# Designing a minibinder for an integron-associated effector binding protein

This site poses a twofold chemical problem: its strands offer backbone hydrogen bonds that demand precise geometry, while its hydrophobic surfaces lie among charged side chains. The target is an integron-associated effector binding protein domain-containing protein from Bacteroidota, and the binder meets it with three strands and a helix. All structures and binding outcomes here are predictions, with no measurements behind them.

Target sequence: MGKMISEDMPNSIPNRIDNTIYSIYTDYEKDHTKPYTTVLGCKVESLDYIPEGMVGYSFDGGDYVKFTTKGDLSKDLVINEWLKIWEMDMGRLFTADFEVYGEKAQNPSDAEVEIFIAVK

Starting binder: QSRRSFSVRRERLRDRSGDVRDVDILSLKSMQIAFLGFYKSTIEIPEDANDKEAIAKPLKEFLKKVIKVLQ

Structure prediction before any mutation:
Amino acid sequence: MGKMISEDMPNSIPNRIDNTIYSIYTDYEKDHTKPYTTVLGCKVESLDYIPEGMVGYSFDGGDYVKFTTKGDLSKDLVINEWLKIWEMDMGRLFTADFEVYGEKAQNPSDAEVEIFIAVK
Amino acid sequence: QSRRSFSVRRERLRDRSGDVRDVDILSLKSMQIAFLGFYKSTIEIPEDANDKEAIAKPLKEFLKKVIKVLQ
């Protein structure tokens, strides 16, 4: 099932670049139709120190397609965007993909979320 | 005049129905994108899942947890 999410855990990341929360999709067995890993985390400048109970992830740069969706988070906003993404003809790498919950995502009833998809 | 860490181009993507969407493609020139994760889970897809709803269901459940974290 995974670790329990705690609203206090992001505030325990002293080296974070800002308060933006990222959903990270990685460790794909193949593509989105087979198992993969989800991670919630914050962006940091380095992984020289990893607090107890946290996991460090590092991904290479490269090309990413940016999708932006806006609306009410409680009304399937983000899953509906994934459904559209899964239907698009693009050369996905399935290395790591991200959802960005930053400043514009702070009002849940009218949130703007960016999704970055790694491509060739 | 610092160097840009990324560049942007616009592309057209097509879905299965033939609809076209303009998107931005970002080329990230930084060698590392680093994160500290405070929650980790595995999305398990049933081996017999063969439709969009069955494939989407585990992700939809995870996204409910994401919403809770944001509140």

Each trial modifies the template, the best design so far, which changes only where stated. Target residues are labelled as such; all others are the binder's.

## Trial 1

L26P+F38Y+L70F alters residues touching target F116, target M9, I21 and L40, and target I21 and Y101, respectively. Following these replacements, the modelled complex is about equally stable. P26 keeps its backbone bond, Y38 adds one to target I5, and F70 reaches target Q106. Largely preserved packing may explain the tolerance.

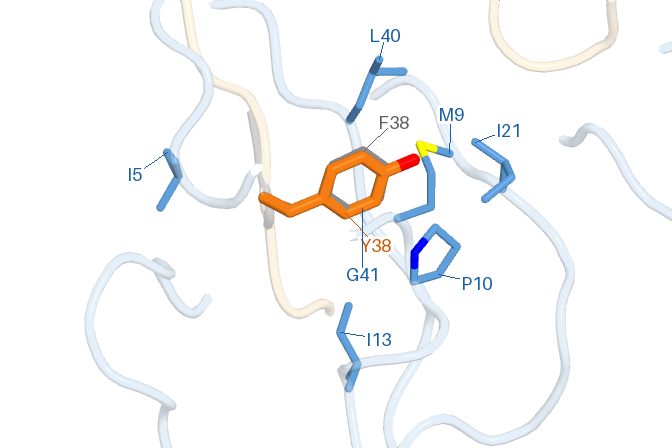
F38Y (old side chain gray, new orange) with target I5, M9 and L40 (blue). Here and below, any dashes link polar atoms that lie close in one sampled model; the text counts only contacts that most of the models share.

## Trial 2

In L28K+I33F+A34F, L28 starts against target Y64, I33 pairs with target F59, and A34 touches target L47. The binder is predicted to bind about the same. Both phenylalanines add packing, perhaps offset by K28 leaving target Y64 and approaching the like charge of target K43.

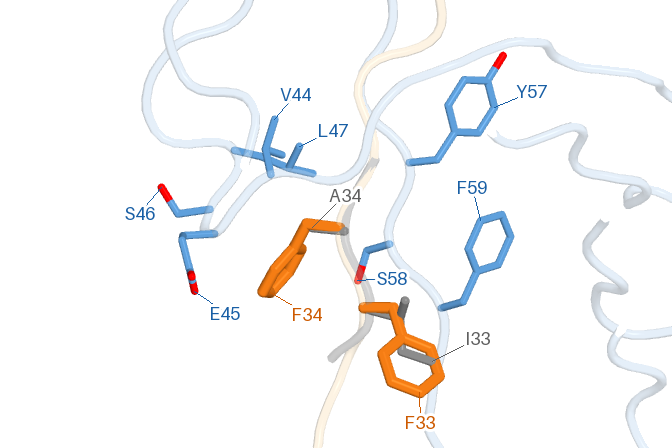
A34F and I33F with target V44, L47 and F59.

## Trial 3

K60L+K65A+L70D changes the helix, where K60 pairs with target D76, K65 lacks a lasting partner, and L70 touches target I21 and Y101. Predicted affinity falls. The salt bridge disappears, and D70 trades target I21 for a hydrogen bond to target Q106. Either lost contact could be responsible.

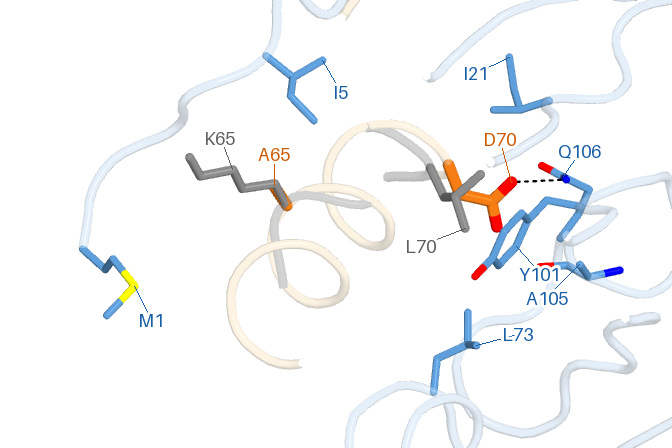
L70D and K65A with target I21, Y101 and Q106.

## Trial 4

L28F+A34E+K52D replaces residues contacting target Y64, L47 and E87, respectively. The model expects improved binding, and this becomes the template. F28 adds target G61, E34 adds target S58, and K65 forms a salt bridge with target E7. These gains may outweigh D52 turning a salt bridge with target E87 into repulsion.

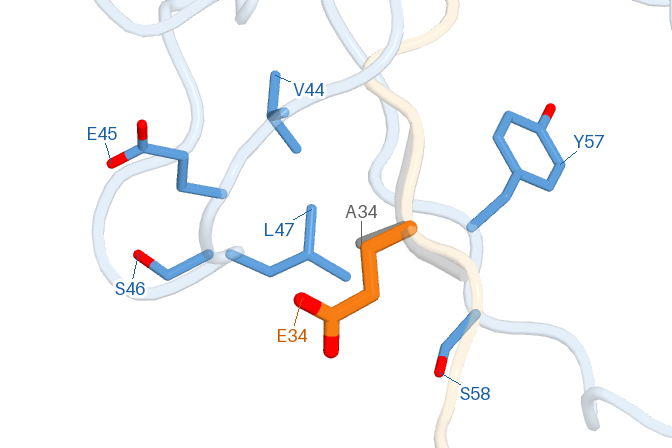
A34E with target V44, L47 and S58.

## Trial 5

In R21K+L59Y+K60F+V66A, the basic residues pair with target E81 and D76, L59 nestles among target Y25, I79, W82 and W86, and V66 touches target L40 and Y101. The computed complex is far less stable. Y59 gains hydrogen bonds but leaves target W86, F60 forfeits its salt bridge, and A66 loses target Y101. The new bonds apparently cannot repay these losses.

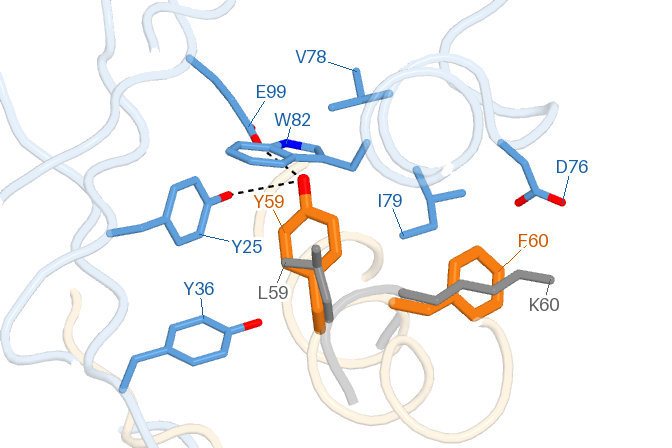
L59Y and K60F with target Y25, D76 and W82.

## Trial 6

D15S+L36V+I55R+I67R alters D15 beside target E87, L36 against target V44, L47 and P51, I55 against target H32, T33 and W86, and I67 on target L73. The binder is predicted to bind better and becomes the template. S15 adds target M88, V36 reaches target I13, R55 retains only target T33, and R67 hydrogen-bonds to the backbone of target L73. That bond and reduced negative charge near target E87 may help, though no replacement is isolated.

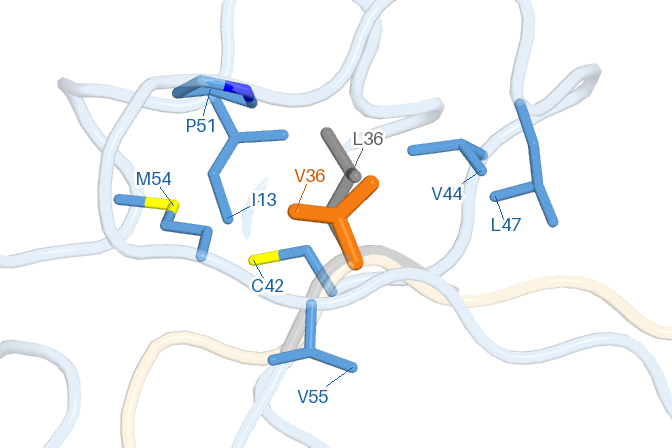
L36V with target I13, V44 and M54.

## Trial 7

F28G+F35I+L59I+V66I changes residues resting on target Y64, F98, W82 and L40, respectively, among others. Computed affinity drops below the template's. The first three contacts vanish, while I66 keeps its partners. Poorer coverage of the target's aromatic rings is a plausible cause.

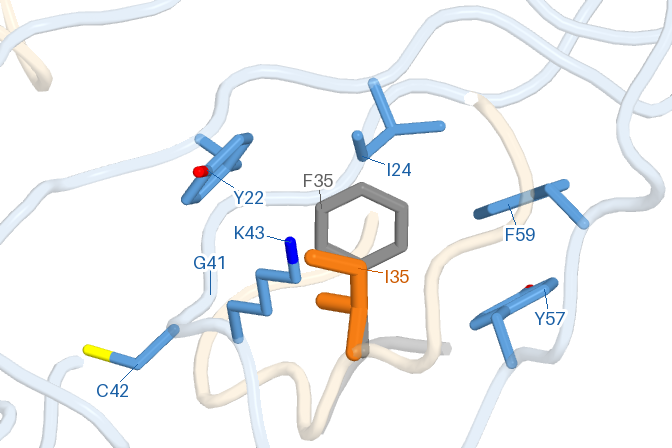
F35I with target Y22, I24 and F59.

## Trial 8

In S27N+F28Y+G37F+L63W, S27 bonds to target D63, F28 touches target G61 and Y64, G37 pairs with target V55, and L63 meets target V78 and I79. The model expects greatly diminished binding. Y28 loses its packing, W63 keeps its partners, and F37 presses against target I24, V39 and Y57. A ring where there was no side chain may crowd the interface despite adding contacts.

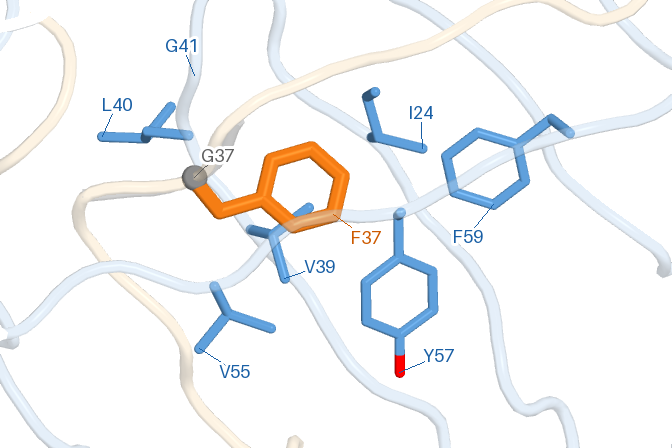
G37F with target I24, V39 and Y57.

## Trial 9

E34G+Y39R+A56Y replaces E34 against target L47 and S58, Y39 against target M4 and L40, and A56 against target I79 and W86. The modelled complex is less stable. G34 keeps only its backbone bond, R39 loses target M4, and Y56 reaches target L83. A more flexible strand or a crowded helix could account for this.

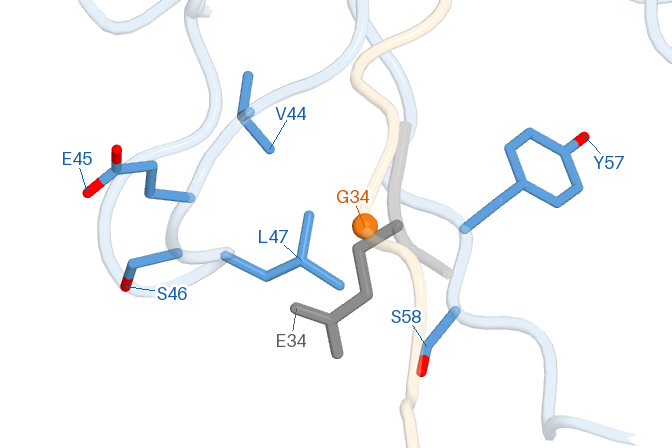
E34G with target V44, L47 and S58.

## Trial 10

E34P+F35K+F38K+I43A alters residues whose partners include target S58, F59, I21 and T38, respectively. Predicted binding stays about the same. Those contacts go, but each position keeps backbone pairing, and K38 hydrogen-bonds to target S12. K35 still lies along target Y22, I24 and F98, so its hydrocarbon stem may partly substitute for the ring.

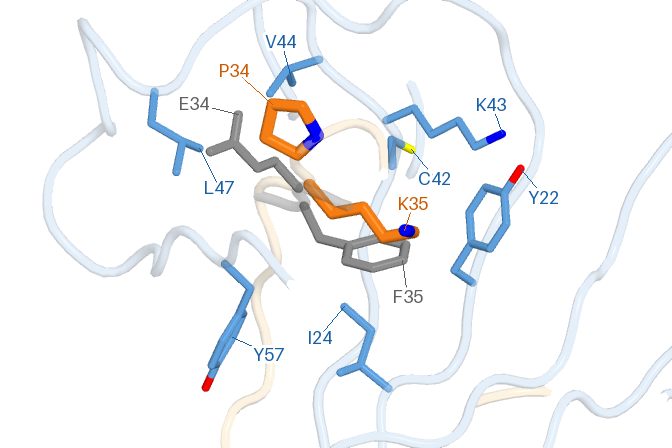
F35K and E34P with target Y22, I24 and L47.

## Trial 11

In S15E+F35H+K40R+V69E, S15 touches target E87 and M88, F35 sits among target Y22, F59 and F98, K40 touches target T37 and V39, and V69 touches target L40. Predicted affinity falls. H35 loses target F59, as the tolerated K35 does, and R40 gains target K3 and I5. The glutamates are plausible culprits, placing charge near acidic target E87 and hydrophobic target L40.

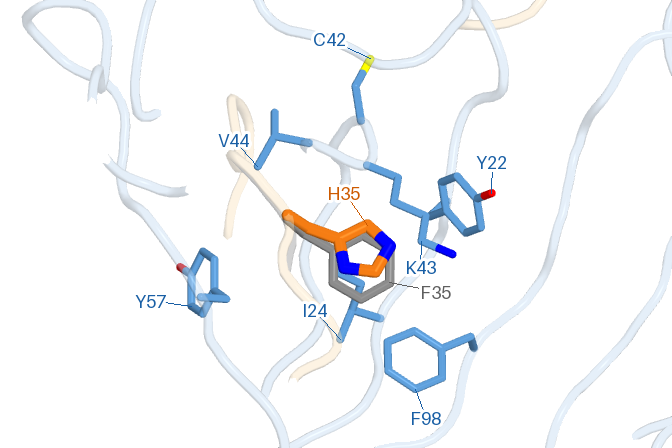
F35H with target Y22, I24 and F98.

## Trial 12

E11R+Y39K+S41G changes E11, which lacks a regular partner, Y39 on target M4 and L40, and S41, bonded to target T38. The model expects essentially unaltered binding. R11 engages target M90, while K39 and G41 shed side-chain contacts but preserve backbone pairing, which may matter more here.

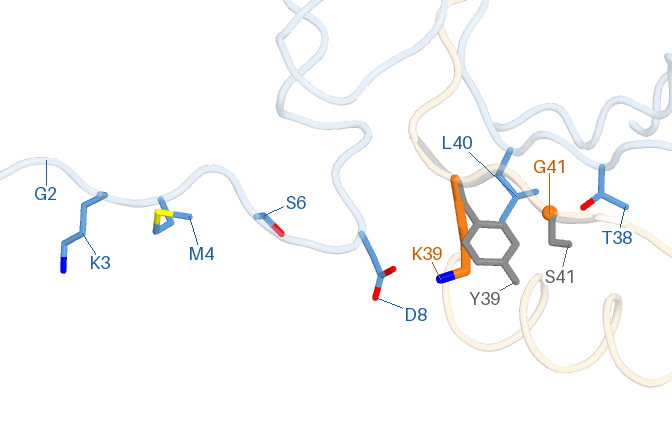
Y39K and S41G with target M4, T38 and L40.

## Trial 13

In Q32R+I33F+Y39K, Q32 bonds to target S58 and F59, I33 touches target Y64 and F98, and Y39 touches target M4 and L40. The computed complex is about as stable. R32 gains a salt bridge to target D60 but loses target F59, F33 keeps its neighbours, and K39 leaves target M4. The exchanges may cancel.

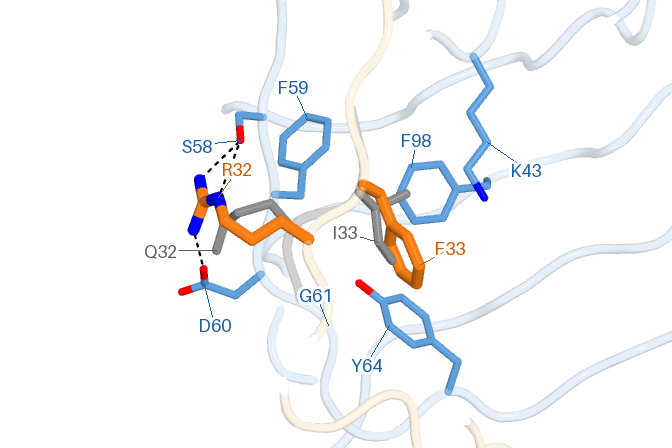
I33F and Q32R with target S58, D60 and Y64.

## Trial 14

I25V+G37A+F62W alters I25 on target D63 and V65, G37 opposite target V55, and F62 against target S23, Y25 and L40. The binder is expected to bind about equally well. V25 loses target V65, A37 touches target Y57, and W62 hydrogen-bonds to target S23 and Y25. Position 37 seems to have room for a methyl group.

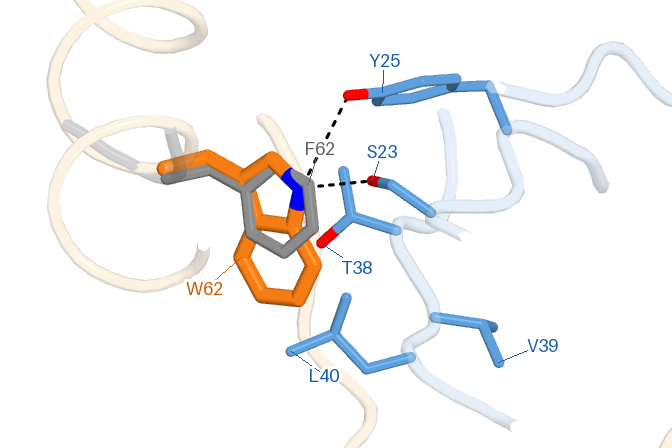
F62W with target S23, Y25 and L40.

## Trial 15

I25V+Q32R+F62W revisits residues contacting target V65, S58 and Y25, respectively. Predicted affinity stays roughly level. V25 again loses target V65, R32 pairs with target D60, and W62 bonds to target S23. Such polar contacts may only repay the cost of displacing water.

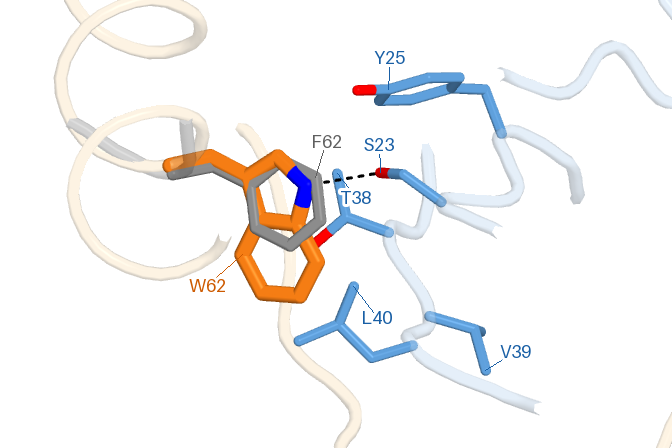
F62W with target S23, T38 and V39.

## Trial 16

In L13A+R55P+R67E, L13 covers target F67, M88 and M90, R55 touches target T33, and R67 bonds to target L73. The model expects diminished binding. A13 only grazes target M88, and E67 loses the hydrogen bond. P55 adds target H32 and W86, but proline may strain the helix. All three could contribute.

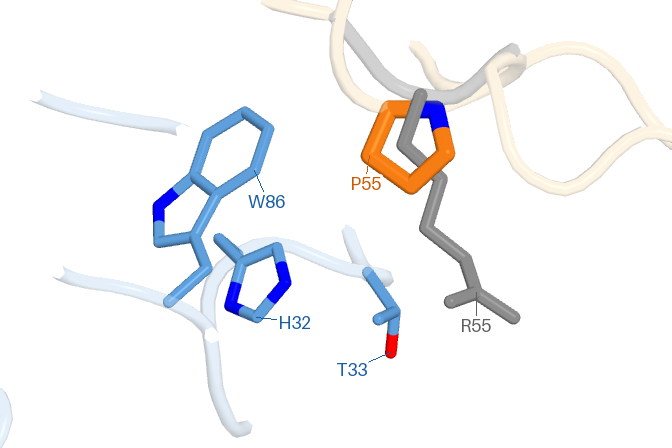
R55P with target H32, T33 and W86.

## Trial 17

R14A+S17E+F38L+A56L changes R14, paired with target D89, S17, skimming target E87, F38 on target I21 and L40, and A56 facing target I79 and W86. The modelled complex is much less stable. A14 keeps its backbone bond, E17 is disengaged, L38 loses target I21, and Y39 no longer pairs with target L40. L56 reaches target L83, like Y56 earlier. Since position 38 tolerates lysine, bulk at 56 is a reasonable suspect.

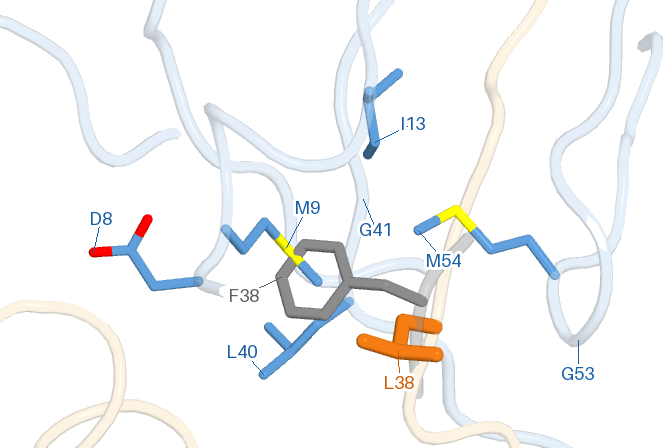
F38L with target M9, L40 and M54.

## What the target wants

The best design comes from trial 6, carries D15S+L28F+A34E+L36V+K52D+I55R+I67R, and is predicted to bind better than the start, with a confidently modelled interface.

Final binder: QSRRSFSVRRERLRSRSGDVRDVDILSFKSMQIEFVGFYKSTIEIPEDANDDEARAKPLKEFLKKVRKVLQ

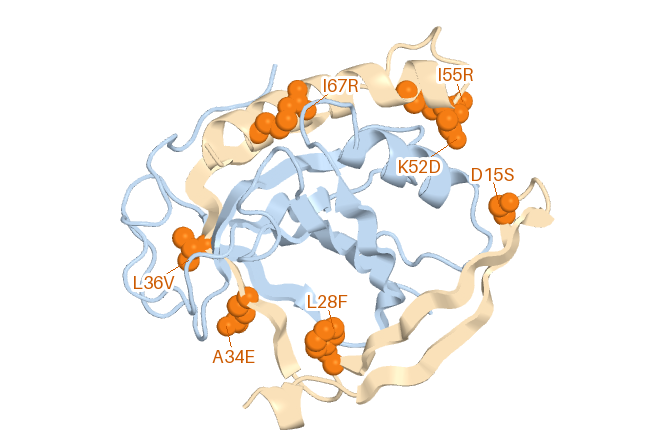
The final complex, with the target pale blue, the binder pale orange and side chains differing from the start as orange spheres.

The predictions favor a binder that pairs its backbone with the target's strands, chiefly along positions 24–28 and 31–43, and covers the adjoining hydrophobic surfaces. That means leucine at 13 over target F67, phenylalanine at 28 against target Y64, and a side chain at 35 that reaches target F98. On the helix, they favor leucine at 59, an aromatic at 62, and nonpolar residues at 63, 66, 69 and 70. Favored polar residues are serine at 15, glutamate at 34 for target S58, lysine at 60 for target D76, and arginine at 67 for the backbone of target L73.

Positions 32, 33 and 41 appear more forgiving. The predictions disfavor bulk at 37 or 56, glycine at 28 or 34, and acidic residues at 67, 69 or 70, although each preference is inferred from replacements made together.